# Side-chain changes in a nanobody against a GIY-YIG domain protein

The target is a GIY-YIG domain-containing protein from Alphaproteobacteria.

Target sequence: MREGAKGGWVYIMADRYRGTIYVGVTADIVARVDHHKRGIGSDFCARYGLGRLVWMEFGEDIRACIEQEKRLKRWRRAWKFDLIERDNPLWRDISETAV

Starting nanobody, numbered sequentially rather than by an antibody scheme: EVQLVESGGGLVQPGGSLRLSCAASGFTFRDFTMYWVRQAPGKGLEWVSEISRHLNGKKYPQSVRGRFTISRDNAKNTLYLQMNSLRPEDTAVYYCAKRTGFPPLYGDILDGLVRGQGTLVTVSS

Predicted starting complex, target first:
Amino acid sequence: MREGAKGGWVYIMADRYRGTIYVGVTADIVARVDHHKRGIGSDFCARYGLGRLVWMEFGEDIRACIEQEKRLKRWRRAWKFDLIERDNPLWRDISETAV
Amino acid sequence: EVQLVESGGGLVQPGGSLRLSCAASGFTFRDFTMYWVRQAPGKGLEWVSEISRHLNGKKYPQSVRGRFTISRDNAKNTLYLQMNSLRPEDTAVYYCAKRTGFPPLYGDILDGLVRGQGTLVTVSS
Repeated sequence: MREGAKGGWVYIMADRYRGTIYVGVTADIVARVDHHKRGIGSDFCARYGLGRLVWMEFGEDIRACIEQEKRLKRWRRAWKFDLIERDNPLWRDISETAV
Repeated sequence: EVQLVESGGGLVQPGGSLRLSCAASGFTFRDFTMYWVRQAPGKGLEWVSEISRHLNGKKYPQSVRGRFTISRDNAKNTLYLQMNSLRPEDTAVYYCAKRTGFPPLYGDILDGLVRGQGTLVTVSS
């Protein structure tokens, strides 16, 4: 384990196929997704039941991850769907691949 | 420092097969989408394949689909390209590549790739 890990994850949670989505950023994707699934990750995710991890991407620089998260939050809904569907066309929960 | 070292190229007859390897170091290999790209003589770079960490993460352009198979061994930090049914137009220097930054949603997939020195594949009778 590297001291002072500099990387992070940009990710998207959803409730169902092409449903409601939430874009986030975290240094610890496993812990963060677990919090979302337990309803304690964000008020938005808890309110709408967003427990499915549908997309994620690792970045070596957490600052770049934060900037990417901000960009994705401003994207049109259709563009986020295109992003998810490039690798996950059925919007399957990929949280088991996060480890 | 990121290092990507390709091997396995050579001379092969049309219809033949080769398996390329890429030894990776200097980054957490298992977390990154990896790419094969190639450059034919006198031509620009062409995307050949990619493999993400997701279950359905292997992608190919139509020109190689059904003939080439990308794979990875995360325990050995090694990327592979199995090339079957080779054709003269597959002649190129083949490069293993890793992206710097985040991939663009739209635009050239080749932008932002760091590649190795390459391995030459020649398909000729």

All structures and outcomes here are computed predictions, so experiments might show something different.

## Aromatic residues in CDR1 and CDR3, and position 53 in CDR2

With the binder's Phe32 changed to Tyr, predicted binding is worse than that of the parent, meaning the best design so far, here the starting one. Phe32 lies in CDR1, against the target's Phe58 and Glu60. Tyrosine adds only a hydroxyl, which may be hard to accommodate there, but the mutant's pose is too uncertain to confirm this. Phe32 stays.

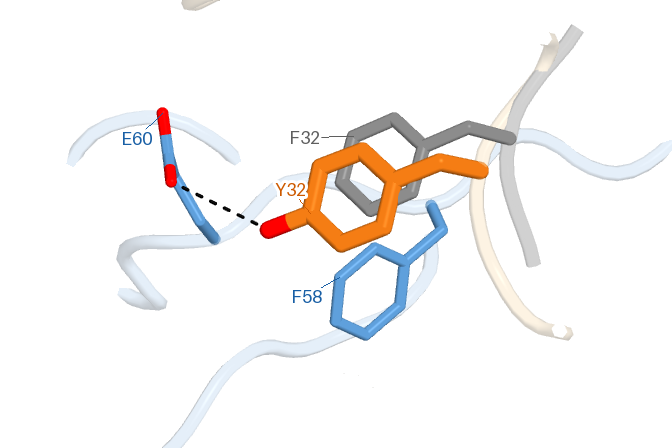
Phe32 to Tyr beside target Phe58 and Glu60, with the old side chain gray, the new one orange and target residues blue. Each close-up shows one of several predicted models, with close polar atoms joined by dashes; a bond that most other predictions lack is treated as absent in the text.

Changing Phe102 to Asn and Tyr106 to Met gives a mutant predicted to underperform the parent. In CDR3, Phe102 nestles among target Val10, Glu57, Phe58, Gly59, Ala64, Cys65 and Gln68, while the binder's Tyr106 meets target Trp79 and hydrogen-bonds to Asp82. Both rings disappear at once and the mutant cannot be placed reliably, so neither change can be blamed alone. Neither is kept.

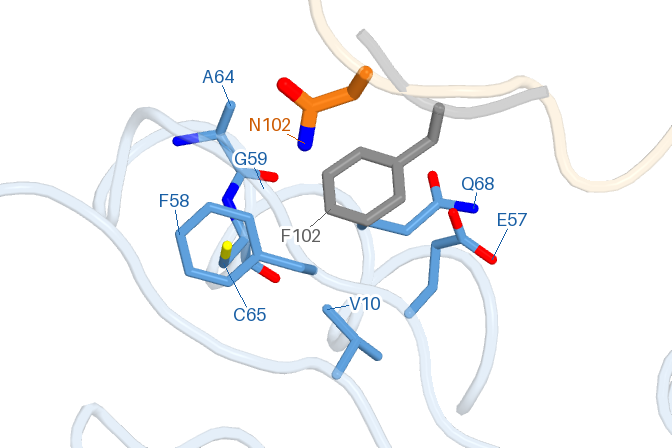
Phe102 to Asn, laid onto the parent's pose, with target Val10, Glu57, Phe58, Gly59, Ala64, Cys65 and Gln68.

The Arg53 to Gln mutant should bind about as well as the parent. This CDR2 arginine lies along target Trp9 and Met56 and hydrogen-bonds to the backbone of Thr97 and Val99. Where the shorter, neutral glutamine sits is uncertain, but the tie suggests that the positive charge is dispensable. The parent is retained.

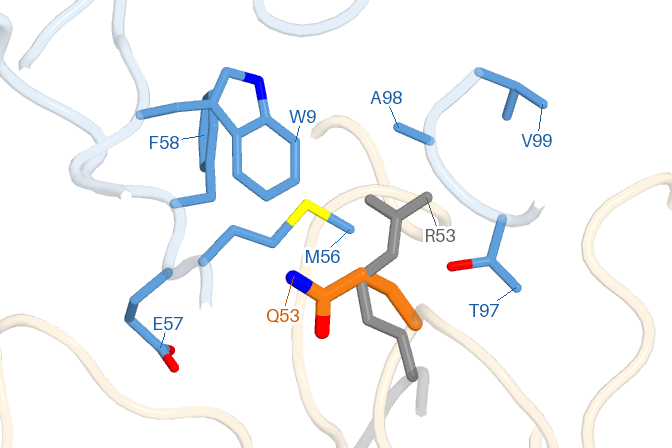
Arg53 to Gln near target Trp9, Met56, Thr97 and Val99.

With Phe102 changed to Gly, engagement with the target is predicted to fade. No dependable pose emerges, but glycine has no side chain to put between target Val10, Ala64 and Cys65. Because the change comes alone, it suggests that the ring matters, although added loop flexibility could also contribute. Phe102 stays.

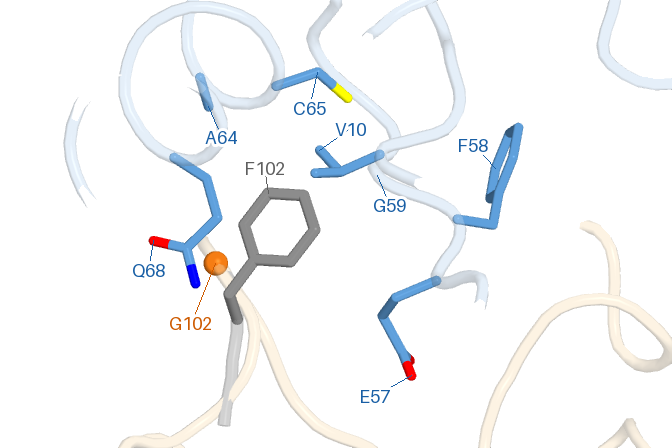
Phe102 to Gly, laid onto the parent's pose, among target residues including Val10, Ala64, Cys65 and Gln68.

Set against the parent, Phe102 to Val underperforms in the prediction and is dropped. Valine is hydrophobic, but it is short and branches close to the backbone. Its placement is unresolved, though it probably cannot fill the space that the ring occupies between target Val10 and the helix bearing Ala64, Cys65 and Gln68.

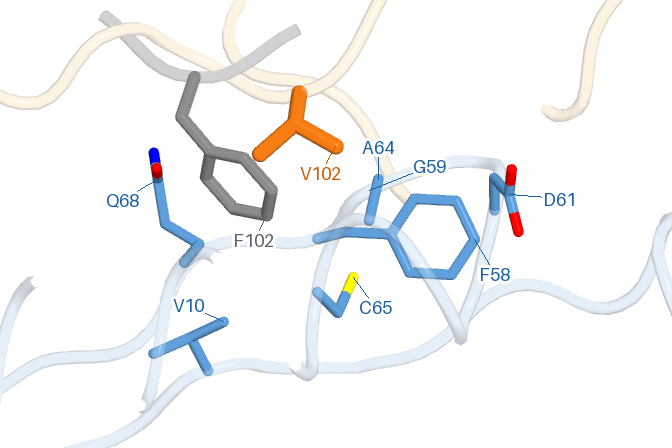
Phe102 to Val with target Val10, Phe58, Gly59, Asp61, Ala64, Cys65 and Gln68.

Modelled binding after changing Arg53 to Lys is on par with the parent's. Lysine still lies along target Trp9 and Met56, and its hydrogen bonds involve Thr97 and Ala98 in place of Thr97 and Val99. Binder Thr33 gains a hydrogen bond to target Glu57, while binder His54 and Phe102 lose contact with target Met56 and Phe58, respectively. These shifts may cancel out, and Arg53 is retained.

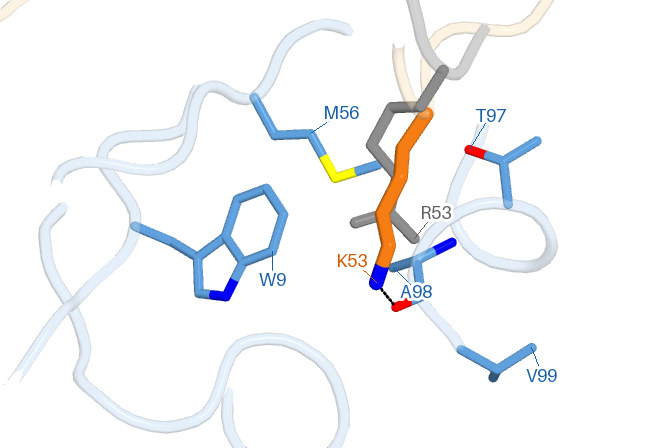
Arg53 to Lys with target Trp9, Met56, Thr97, Ala98 and Val99.

## Position 54 in CDR2 and the middle of CDR3

The His54 to Ile mutant is predicted to outperform the parent and takes its place. Histidine touches target Met56 and Asp87, whereas isoleucine keeps Asp87 and exchanges Met56 for Ile94. The binder's neighboring Leu55 also comes against target Ile94. A small cluster of aliphatic side chains, shielding one another from water, plausibly explains the gain.

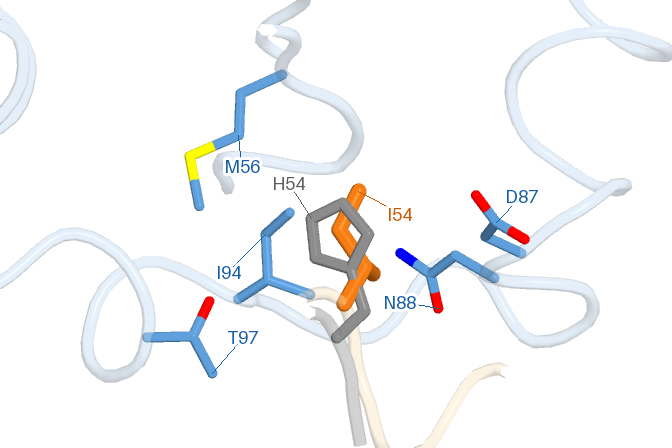
His54 to Ile with target Met56, Asp87, Asn88, Ile94 and Thr97.

The mutant combining Ile54 to Leu with Leu105 to Val is expected to bind less tightly than the parent. Ile54 contacts target Asp87 and Ile94. Binder Leu105 rests among target Trp75, Trp79, Asp82 and Leu83, with a backbone hydrogen bond to Arg86. Valine may be too short for that patch, or leucine the wrong shape at 54, but a paired change with an uncertain pose cannot settle which. Both are discarded.

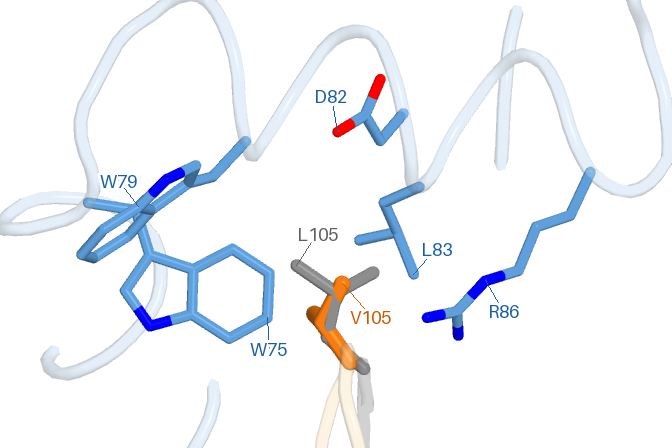
Leu105 to Val with target Trp75, Trp79, Asp82, Leu83 and Arg86.

When Phe102 to Tyr is paired with Pro103 to Ala, predicted engagement falls sharply. In the parent, Phe102 fills its pocket beside target Val10, while binder Pro103 only grazes target Arg86. Burying a hydroxyl without a partner is costly, and removing proline can loosen a loop. Either could apply, with no trustworthy pose to decide, and the parent stands.

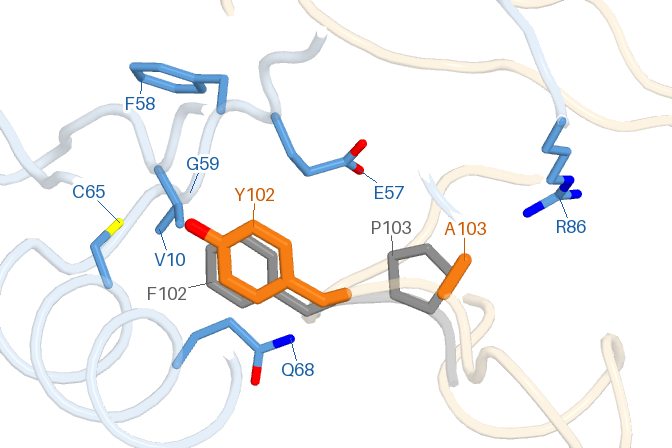
Phe102 to Tyr and Pro103 to Ala with target Val10, Glu57, Phe58, Gly59, Cys65, Gln68 and Arg86.

## Positions 31 and 32 and the CDR3 loop

Compared with the parent, Asp31 to His comes out ahead in the prediction and is carried forward. Both side chains sit against target Trp9 and Phe58, but a flat imidazole ring probably suits those aromatic neighbors better than a carboxylate, which prefers water. A new hydrogen bond from binder Ser52 to target Asp87 may also help.

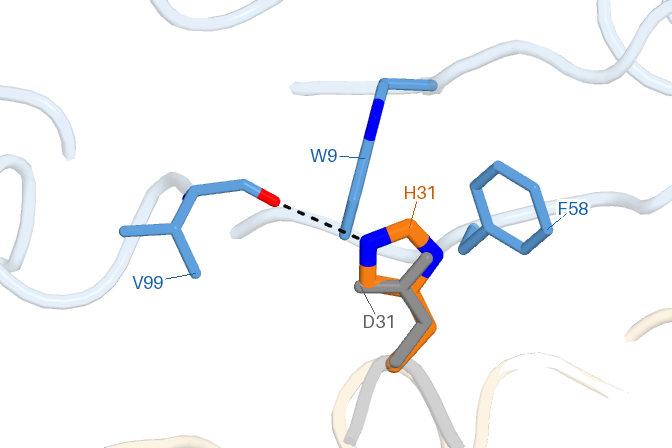
Asp31 to His with target Trp9, Phe58 and Val99.

After His31 to Ser and Phe102 to His together, computed binding is far worse than the parent's, and neither is kept. Serine offers little surface to target Trp9 and Phe58, and histidine brings a smaller, polar ring to the site near target Val10 and Cys65. Both could hurt, though the mutant's actual contacts cannot be assigned with confidence.

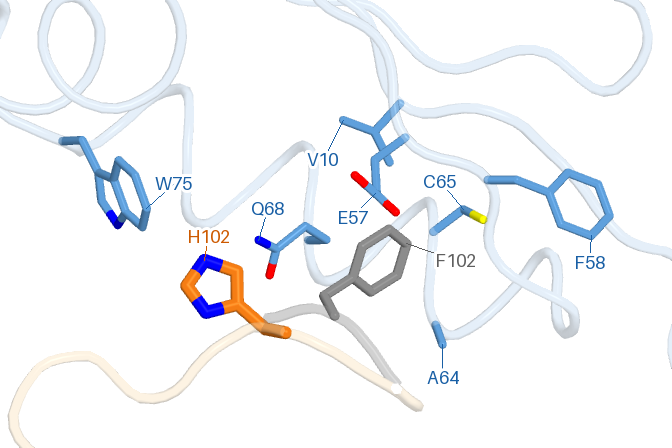
Phe102 to His, laid onto the parent's pose, with target Val10, Glu57, Phe58, Ala64, Cys65, Gln68 and Trp75.

Assessed again on the present parent, Phe102 to Gly is predicted to underperform by a wide margin. Glycine loses target Val10 and Glu57 and merely brushes Gly59, Ala64, Cys65 and Gln68. Binder Leu105 also leaves target Trp79, Asp82 and Leu83. New hydrogen bonds join binder Thr33 to target Glu57, and binder Thr100 and Gly101 to target Glu60, but they apparently cannot replace the lost packing. Phe102 stays.

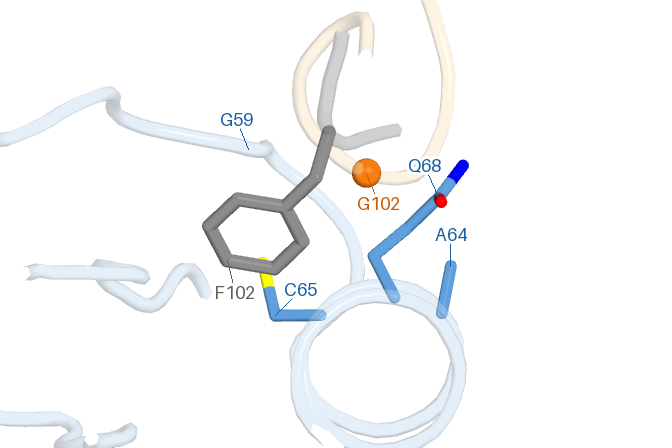
Phe102 to Gly, with the parent laid onto the mutant's pose, beside target Gly59, Ala64, Cys65 and Gln68.

The Asp111 to Gly mutant is expected to bind about as well as the parent. Neither residue at this CDR3 position makes lasting contact with the target, which probably explains why removing the charge matters so little. The change is not adopted.

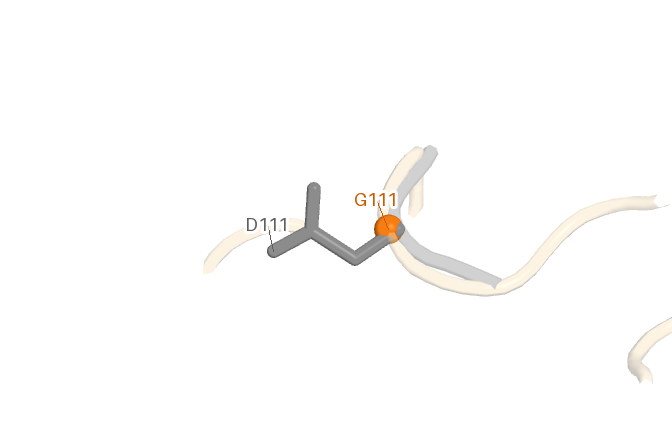
Asp111 to Gly, with no target residue near enough to be drawn.

Engagement is predicted to weaken when Phe32 to Asn accompanies Phe102 to Met. Asn32 only skims target Phe58 and Glu60, where the ring had rested. Binder Met102 keeps most pocket contacts but loses target Gly59. Binder Leu105 moves from target Trp79 and Asp82 toward Gln68 and Leu72. Binder Pro103 gains a backbone hydrogen bond to target Gln68, while binder Tyr106 loses its bond to target Asp82. The cost cannot be divided between the two changes, and both are dropped.

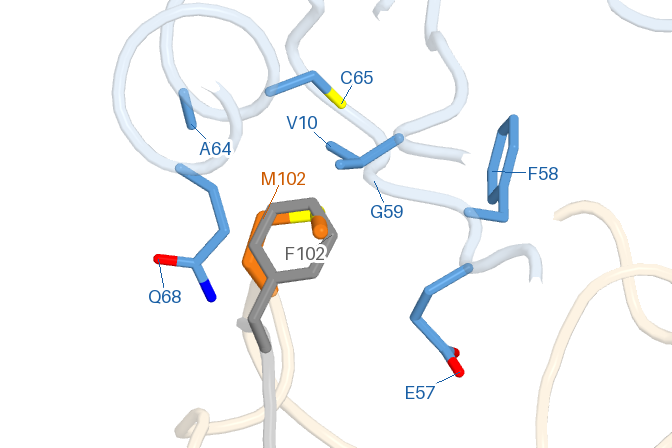
Phe102 to Met with target Val10, Glu57, Phe58, Gly59, Ala64, Cys65 and Gln68.

In the computed ranking, Pro103 to Leu beats the parent and replaces it. Proline leans on target Glu57, whereas leucine makes a backbone hydrogen bond to it and lies against target Arg86. Proline lacks a backbone NH, so gaining that donor may be part of the benefit. Binder Glu50 also forms a salt bridge with target Arg86, binder Ile54 reaches target Trp55, and binder Tyr106 takes over from Leu105 against target Trp79.

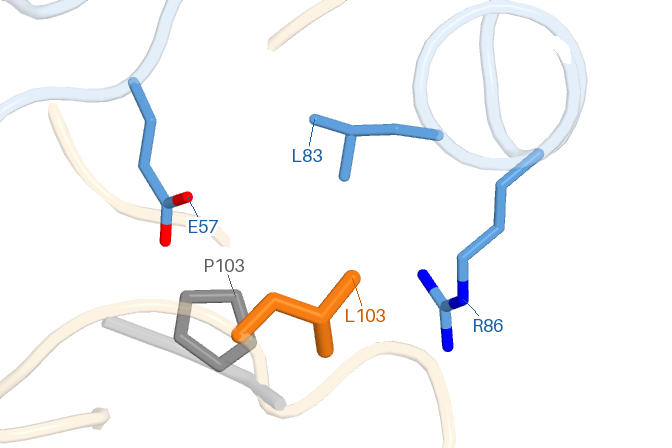
Pro103 to Leu with target Glu57, Leu83 and Arg86.

## CDR1 and its border with CDR2

Predicted binding after His31 to Met is worse than that of the parent, so His31 stays. Methionine still touches target Trp9 and Phe58, and the only contact lost is between binder Ile54 and target Trp55. The contacts explain little, although a rigid ring may fit this aromatic surface better than a flexible chain.

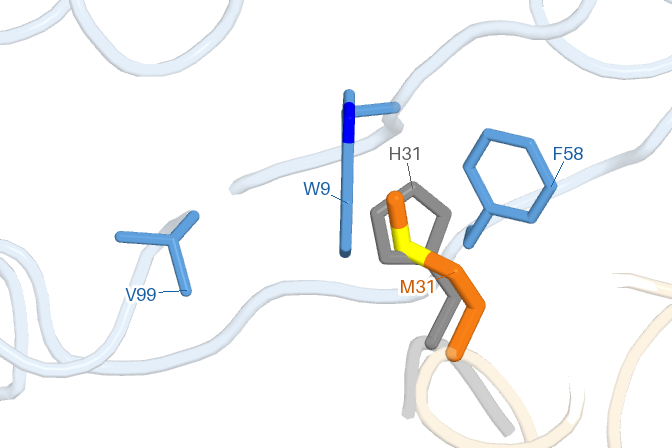
His31 to Met with target Trp9, Phe58 and Val99.

The Phe27 to Tyr mutant performs like the parent in the prediction. Either ring makes only glancing contact with target Glu60, so the added hydroxyl seems to have little to gain or disturb. Phe27 is retained.

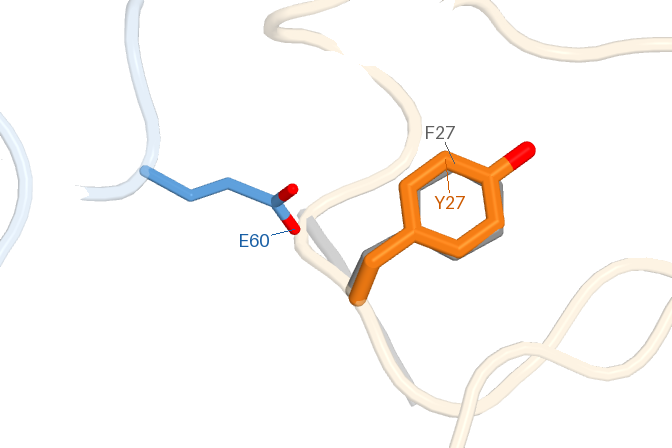
Phe27 to Tyr beside target Glu60.

The mutant carrying Arg30 to Tyr and Arg53 to Asn is expected to bind more tightly than the parent, and both changes are kept. Tyr30 rests against target Val99, where arginine had hydrogen-bonded to the backbone. Binder Asn53 scarcely reaches target Trp9, which Arg53 had lain against. Binder Ile54 shifts from target Trp55 and Asp87 onto Met56. Better nonpolar packing may account for the gain, but neither change is tested alone.

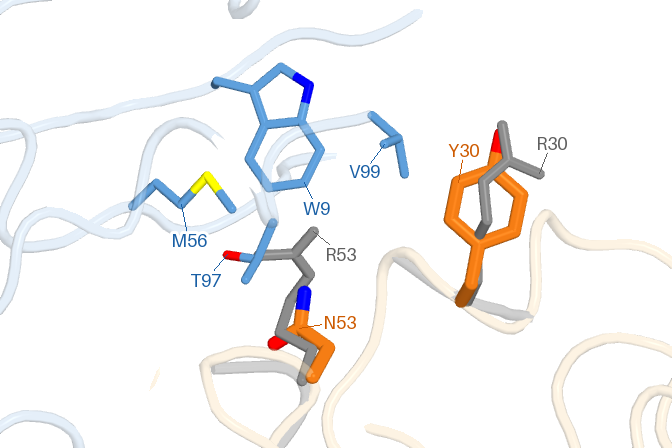
Arg53 to Asn and Arg30 to Tyr with target Trp9, Met56, Thr97 and Val99.

## The whole interface

This last mutant is the best design overall, with a confidently modelled interface and a predicted standing far above the start. It carries Arg30 to Tyr, Asp31 to His, Arg53 to Asn, His54 to Ile and Pro103 to Leu.

Final sequence: EVQLVESGGGLVQPGGSLRLSCAASGFTFYHFTMYWVRQAPGKGLEWVSEISNILNGKKYPQSVRGRFTISRDNAKNTLYLQMNSLRPEDTAVYYCAKRTGFLPLYGDILDGLVRGQGTLVTVSS

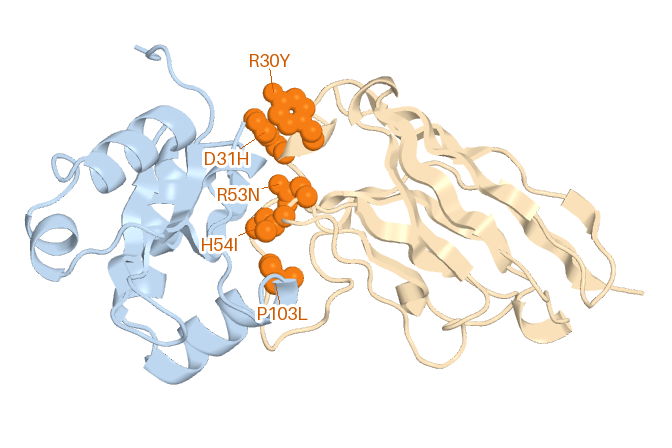
The final complex, with the target pale blue, the binder pale orange and side chains that differ from the start as orange spheres.

The predictions favor a binder anchored by Phe102 in the pocket formed by target Val10, Glu57, Gly59, Ala64, Cys65 and Gln68. Beside it, they favor Leu103, which offers a backbone hydrogen bond to target Glu57 and a nonpolar side chain to Arg86. Binder Leu105 and Tyr106 cover target Trp75, Trp79, Asp82 and Leu83, although their individual contributions are not isolated.

In CDR1, the favored design presents rings: Tyr30 to target Val99, His31 to target Trp9 and Phe58, and Phe32 to target Phe58 and Glu60. In CDR2, the predictions favor an aliphatic Ile54, which joins Leu55 against target Ile94. Salt bridges complete the interface, pairing binder Glu50, Lys59 and Lys98 with target Arg86, Asp87 and Glu60, respectively, though no mutant tests them directly.

Binder positions 27, 53 and 111 tolerate the changes tried. The predictions argue against shrinking Phe102, adding a hydroxyl to Phe32, or placing Asp or Met at 31. Polar or flexible replacements at 102 also look unpromising, with the caution that each appears only alongside a second change.